# Swapping residues in a minibinder against a BACON domain protein

The target is a BACON domain-containing protein from Parabacteroides: MKQIAVYLVCILGMISCDDTIDAPGRLSMINLEQNNVTVGSSDSCVTVGVGADRITWYVLRSRTMANGESSTLHNTTYKYSDERMKDIILYRDTLAGDWFKIIKNKAGDLQVDIAQNKFPYERKLVIDVAGFLSSSESVVITQKESVK

The starting design is a 94-residue minibinder: SELKEALREFKFNIKAVKLFAKKENDKELLKIVKGAEKMYKQFKKKADSIEEDDEDAKESLLPQVNFNIWGLKYIFVGKYGRKAFIMAKKEAAN

Here is the predicted structure of the unmutated complex.
């Protein structure tokens, strides 16, 4: 019973029959709360406000840099359909690598779960987000090295 | 290429929505169209500078184009419905 009401409330975007939410001016621009975050070597959870409605933005990719090496991990998509929109392509809410998990959470914030850094060098995670009518923007998370 | 096809679709959908918004005198949708035209020009400029064998650059840009295609359709369909979007595209093809 409460879960059914939660589903109806959580479907606030254009996939519901709620005309008051469907107005063209509802999409907003990305405005990241922070662009640079530093955390210690331990397990961490970072949350950054994106400043845009949840439906208007996505996690585009992640880039890592550590010990002179770098890598890129692109987010993937899935096909979605409902009564109003058929065969649309949406980005997944989660992008995970070896030591991090990037989540577009239910509140519409960027959440990053970071595993302990056991190495004697710091490492960086660059998270690129993009949105409707917005160029991509980045959050850089620096995780400090482990002191042994 | 997949990126060139996505750019053509975005440009065409912008044209269709623009013509419809003018007929409906929908000023808010025309603001969305103007924003989409600006993004198309930025995407086209970036795409034209990408080397044909630079797959990393194409993989960086293509998702952004696709999201804007989705977003424009999403806004339109939410207000006018899917059938109206199909008809707007048919009219723009003339």
């Amino acid at each position: 019973m409460k879960q059914i009401a939660v589903y109806l409330v959580c479907i606030l975007g254009m996939i519901s029959c709620d005309d008051t939410i469907d107005a063209p001016g509802r999409l907003s621009m990305i405005n990241l709360e922070q662009n640079n975050v530093t955390v210690g070597s331990s397990d961490s959870c970072v949350t950054v406000g994106v400043g845009a409605d949840r439906i208007t933005w996505y996690v585009l990719r992640s880039r890592t840099m550590a010990n002179g090496e770098s890598s890129t991990l692109h987010n993937t998509t899935y096909k979605y359909s409902d009564e109003r929109m058929k065969d649309i392509i949406l980005y997944r809410d989660t992008l995970a690598g070896d030591w991090f998990k990037i989540i577009k959470n239910k509140a519409g914030d960027l959440q990053v779960d970071i595993a302990q850094n056991k190495f004697p060098y710091e490492r960086k995670l660059v998270i690129d987000v993009a949105g409707f009518l917005s160029s991509s923007e980045s959050v850089v998370i620096t995780q400090k090295e482990s002191v042994k | 290429s997949e990126l060139k096809e996505a750019l053509r679709e975005f440009k065409f959908n912008i044209k269709a929505v623009k013509l419809f918004a003018k007929k409906e005198n929908d000023k808010e949708l025309l603001k969305i169209v103007k924003g989409a035209e600006k993004m198309y020009k930025q995407f086209k400029k970036k795409a034209d500078s990408i080397e044909e064998d630079d797959e990393d650059a194409k993989e960086s840009l293509l998702p952004q184009v696709n999201f804007n295609i989705w977003g424009l359709k999403y806004i339109f369909v939410g207000k006018y419905g899917r059938k109206a979007f199909i008809m707007a595209k048919k009219e723009a093809a003339n």

The site combines target strands carrying Y58, L60, I88 and Y91 with loops carrying M85, F132, L133 and S134. The binder's third helix lays F67, W70 and Y74 across this largely hydrophobic surface, while its second helix brings M39 against target L133 and S134.

All complexes here are modeled, and all binding outcomes are predicted rather than measured. Each design is compared with the parent sequence, the best so far, and every swap is in the binder.

## 1. Y to H at position 74

Predicted affinity after this swap stands about level with that of the parent sequence, which is retained. Binder Y74 rests against target I55 and M85, whereas the smaller histidine reaches only I55. The tyrosine's contact with the methionine appears to be dispensable.

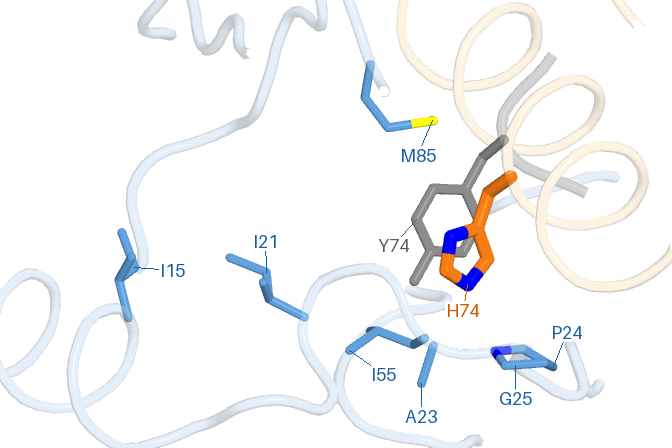
Y to H at position 74, with the old side chain gray, the new one orange, and target residues including I55 and M85 blue. Throughout, dashed lines are the polar contacts of just the one model drawn; the text goes by what most predictions agree on, which may be fewer bonds.

## 2. N to D at position 68

The binder with this swap should bind more avidly than the parent sequence, according to the prediction. Both residues hydrogen-bond to the backbone of target L133, but aspartate lies against L133 where asparagine lies against target F132.

Elsewhere, binder A36 meets target L133, binder N66 meets target I89, and the backbone of binder Q64 bonds to target Y91. The gain may reflect this broader fit more than the added charge. D68 is carried forward.

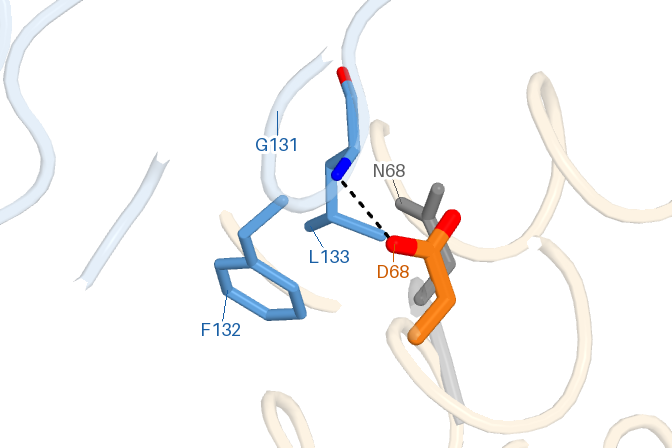
N to D at position 68, beside target G131, F132 and L133.

## 3. W to Y at position 70 and L to Y at position 72

Consider this pair of swaps, which is predicted to worsen binding greatly. In the parent sequence, W70 spans target I55, M85 and I88, while L72 only grazes target F132. The variant cannot be placed reliably on the target, so contacts cannot divide the blame. Neither swap is kept.

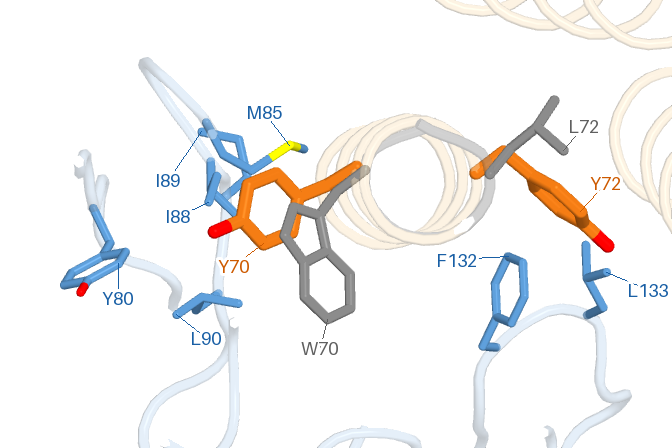
W to Y at position 70 and L to Y at position 72, overlaid on the parent sequence's pose near target M85, I88 and F132.

## 4. F to L at position 67 and K to Y at position 79

In this variant, the binder's modeled hold on the target is far weaker. Binder F67 normally nestles among target T56, Y58 and F132, while binder K79 has no steady partner. No dependable pose emerges after the swaps. Losing the aromatic ring is a plausible cause, but the pair does not isolate it, and both are dropped.

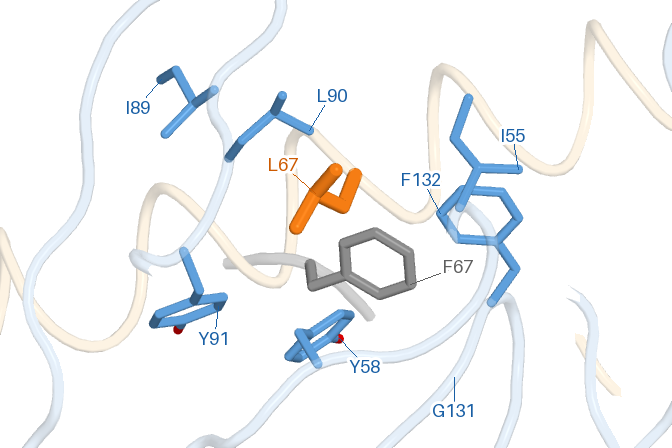
F to L at position 67, among target Y58, Y91 and F132.

## 5. W to Y at position 70

On its own, this swap leaves the predicted hold looser than that of the parent sequence. Tryptophan reaches target I55, M85 and I88, but tyrosine keeps only I88, and binder F67 loses target T56. New contacts from binder F10 to target L133 and binder Y74 to target F132 apparently fail to compensate. A single ring probably covers too little of this patch, and W70 stays.

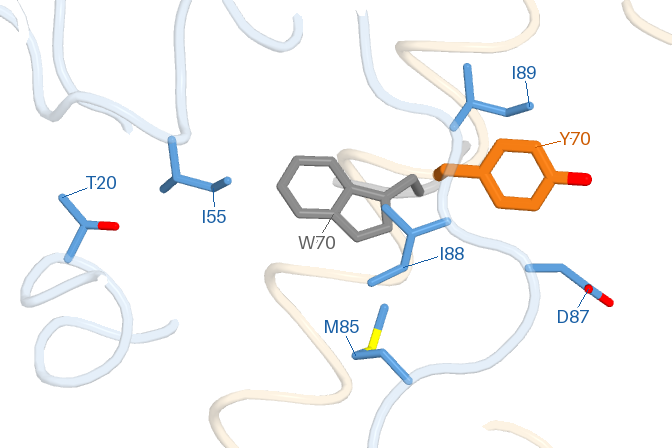
W to Y at position 70, facing target I55, M85 and I88.

## 6. F to V at position 67 and D to I at position 68

Against the parent sequence, this design loses heavily on predicted affinity. It removes both the ring that meets target Y58 and F132 and the side chain that bonds to the backbone of target L133. Valine and isoleucine also branch close to the backbone, which can be awkward in a helix. Without a trustworthy pose, these explanations remain possibilities. The design is set aside.

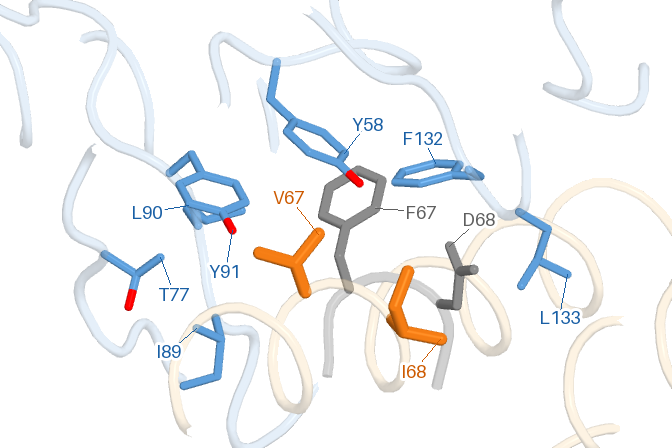
F to V at position 67 and D to I at position 68, near target Y58, F132 and L133.

## 7. M to A at position 39

Computed affinity after this swap stands below that of the parent sequence. Methionine stretches across target L133 and S134, whereas alanine touches only L133, and binder A36 loses its own contact with that leucine. The long, flexible side chain seems to help seat the second helix against the loop, and it is retained.

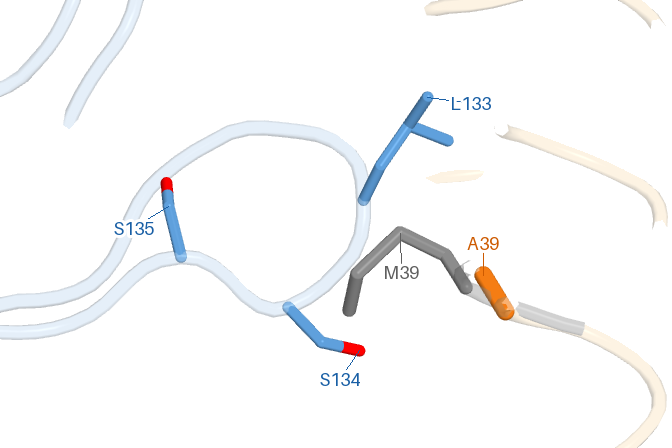
M to A at position 39, alongside target L133, S134 and S135.

## 8. W to P at position 70

With this swap, the binder is expected to bind far less avidly than the parent sequence. The model finds no reliable placement for it. Proline lacks the broad ring that covers target I55, M85 and I88, and it cannot donate the backbone hydrogen bond a helix needs. It may therefore damage both the contact and the helix presenting it. The swap is discarded.

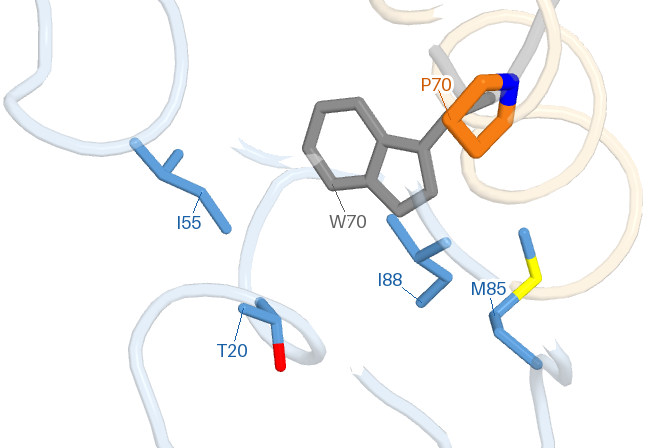
W to P at position 70, overlaid on the parent sequence's pose near target I55, M85 and I88.

## 9. F to N at position 67

Consider asparagine here, which tends to worsen binding in the prediction. It hydrogen-bonds to target Y58 and sits against Y58 and Y91, but gives up phenylalanine's contacts with target T56 and F132. The binder shifts, so that its W70 gains target F132 as its I75 loses it. A new hydrogen bond seems a poor trade for aromatic packing, and F67 stays.

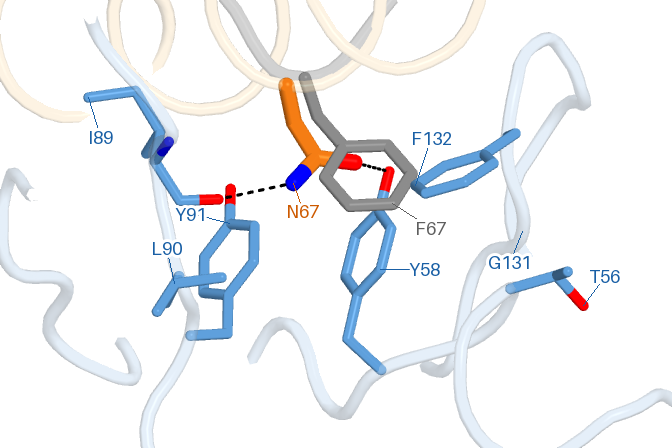
F to N at position 67, among target T56, Y58, Y91 and F132.

## 10. Q to Y at position 64 and W to L at position 70

In this design, the binder's predicted hold is much weaker. In the parent sequence, Q64 touches target L60 and bonds through its backbone to target Y91, while W70 covers the patch around target I88. The variant's placement is too uncertain to read new contacts. The loss fits the other tryptophan replacements, although the swap at 64 may contribute. Neither is kept.

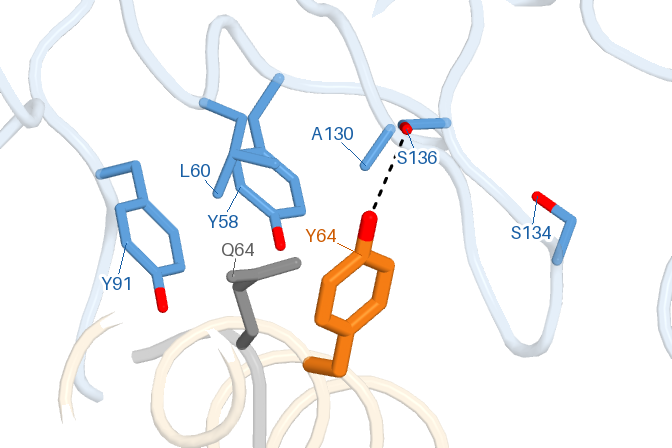
Q to Y at position 64, near target Y58, L60 and Y91.

## 11. Y to N at position 74

This swap leaves the modeled hold tighter than that of the parent sequence. Tyrosine there lies against target A23, P24 and M85, and asparagine keeps A23 and M85. The pose shifts, and binder R82 gains a hydrogen bond to the backbone of target R84.

The benefit may come from this repositioning. Shrinking the side chain is not the whole explanation, since histidine makes little difference in design 1. N74 is carried forward.

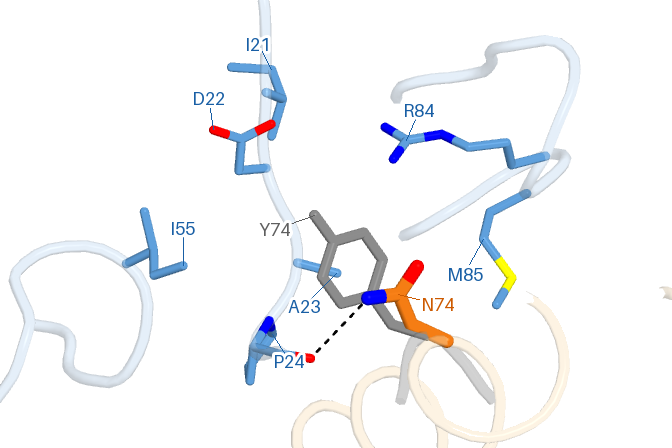
Y to N at position 74, near target A23, P24, R84 and M85.

## 12. P to S at position 63 and D to N at position 68

Against the parent sequence, this design wins on predicted affinity. Proline simply leans on target Y91, whereas serine hydrogen-bonds to target Y58 and Y91 through both backbone and side chain. The restored binder N68 bonds to the backbones of target G131 and L133 and touches target F132. Binder D56 and S60 also gain contacts with target T72 and R61, respectively.

Serine's polar network is an attractive explanation, but neither swap is tested alone in this background. Both are carried forward.

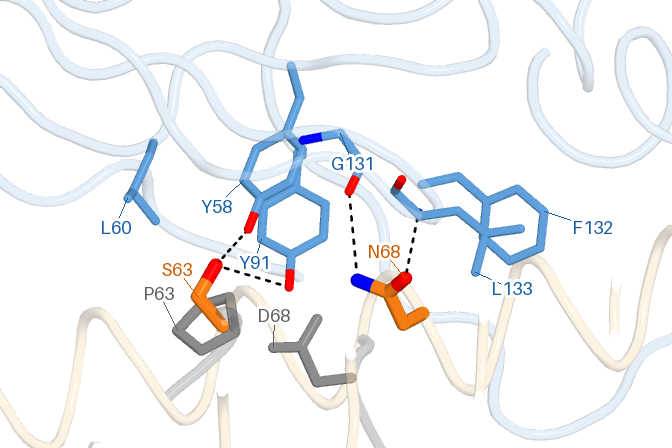
P to S at position 63 and D to N at position 68, with target Y58, Y91, G131 and L133.

## 13. D to E at position 56 and F to Y at position 67

Predicted affinity after these swaps falls far below that of the parent sequence. Binder D56 hydrogen-bonds to target T72 and H74, but the longer glutamate only brushes H74. Tyrosine at 67 keeps target Y58, Y91 and F132 while losing T56, W57 and G131. The pose moves, and binder S63 loses its backbone bond to target Y58.

Both swaps look conservative, yet either could upset a close fit by adding length. Both are dropped.

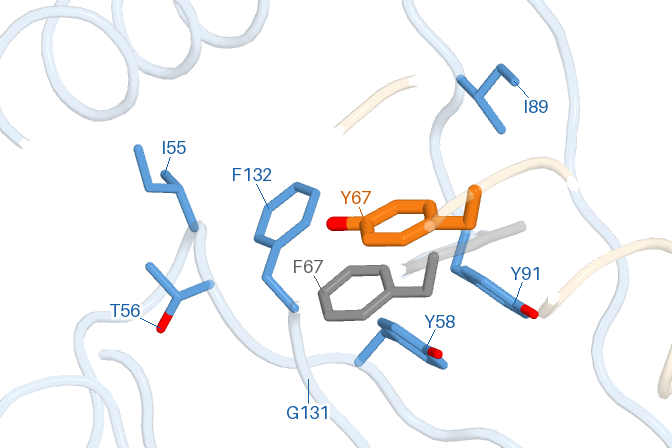
F to Y at position 67, among target T56, Y58, Y91 and F132.

## 14. M to R at position 39

The binder with arginine here is expected to bind much less avidly than the parent sequence. Local contacts do not explain this: arginine preserves methionine's contacts with target L133 and S134 and adds a bond to the S134 backbone. The cost may lie farther away, where a shifted pose separates binder D56 and E59 from target H74, despite new bonds from binder S60 and S63. M39 stays.

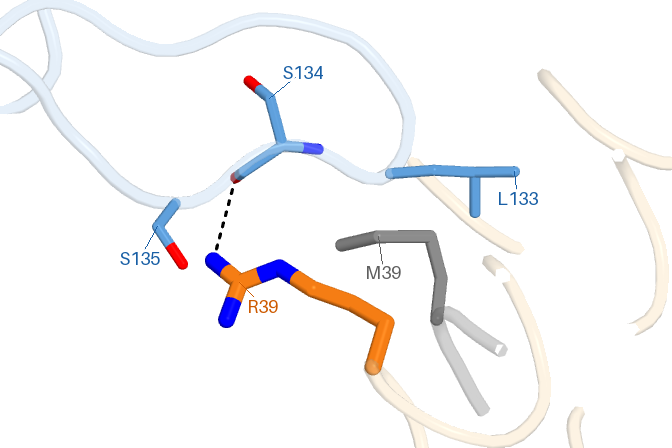
M to R at position 39, alongside target L133, S134 and S135.

## 15. N to R at position 66 and R to E at position 82

Consider these two swaps, which together leave predicted binding about the same. Binder N66 touches target I89 and binder R82 touches target R84, but neither replacement finds a steady partner in the shifted pose. Glutamate forms no lasting salt bridge with target R84 despite their opposite charges. The parent sequence is retained.

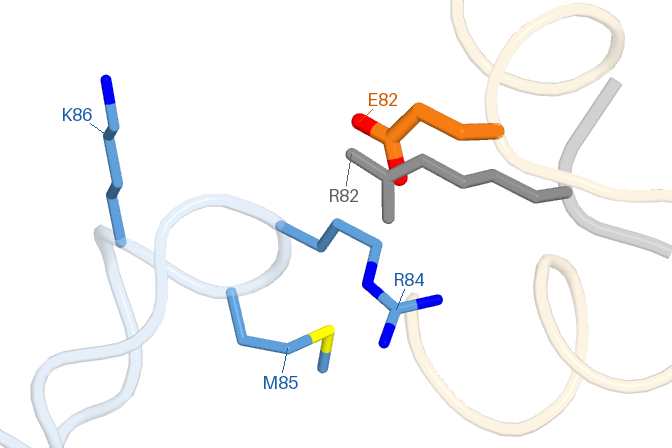
R to E at position 82, near target R84, M85 and K86.

## What this target wants

The best overall is design 12, predicted to bind far better than the start: SELKEALREFKFNIKAVKLFAKKENDKELLKIVKGAEKMYKQFKKKADSIEEDDEDAKESLLSQVNFNIWGLKNIFVGKYGRKAFIMAKKEAAN

It carries P to S at position 63 and Y to N at position 74, with position 68 back at asparagine.

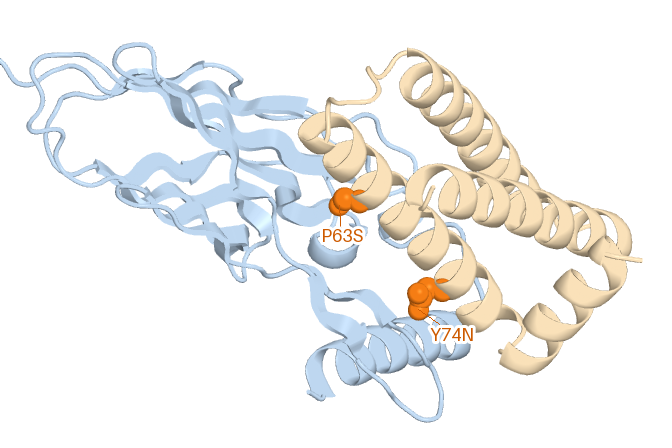
The final complex, with the target pale blue, the binder pale orange, and the changed side chains S63 and N74 as orange spheres.

The predictions favor a hydrophobic center on the binder: F67 among target Y58, Y91 and F132, W70 against target I88, and M39 along target L133 and S134. Every design replacing one of these fares worse.

Around that center, they favor compact polar side chains. Binder S63 bonds to the two target tyrosines, binder N68 to the target loop backbone (aspartate also serves), and binder D56 to target T72 and H74. Asparagine is preferred at binder position 74, while positions 66 and 82 appear tolerant.

The predictions argue against shrinking the hydrophobic anchors, putting proline at 70 or arginine at 39, and gaining a local hydrogen bond at the expense of the wider fit.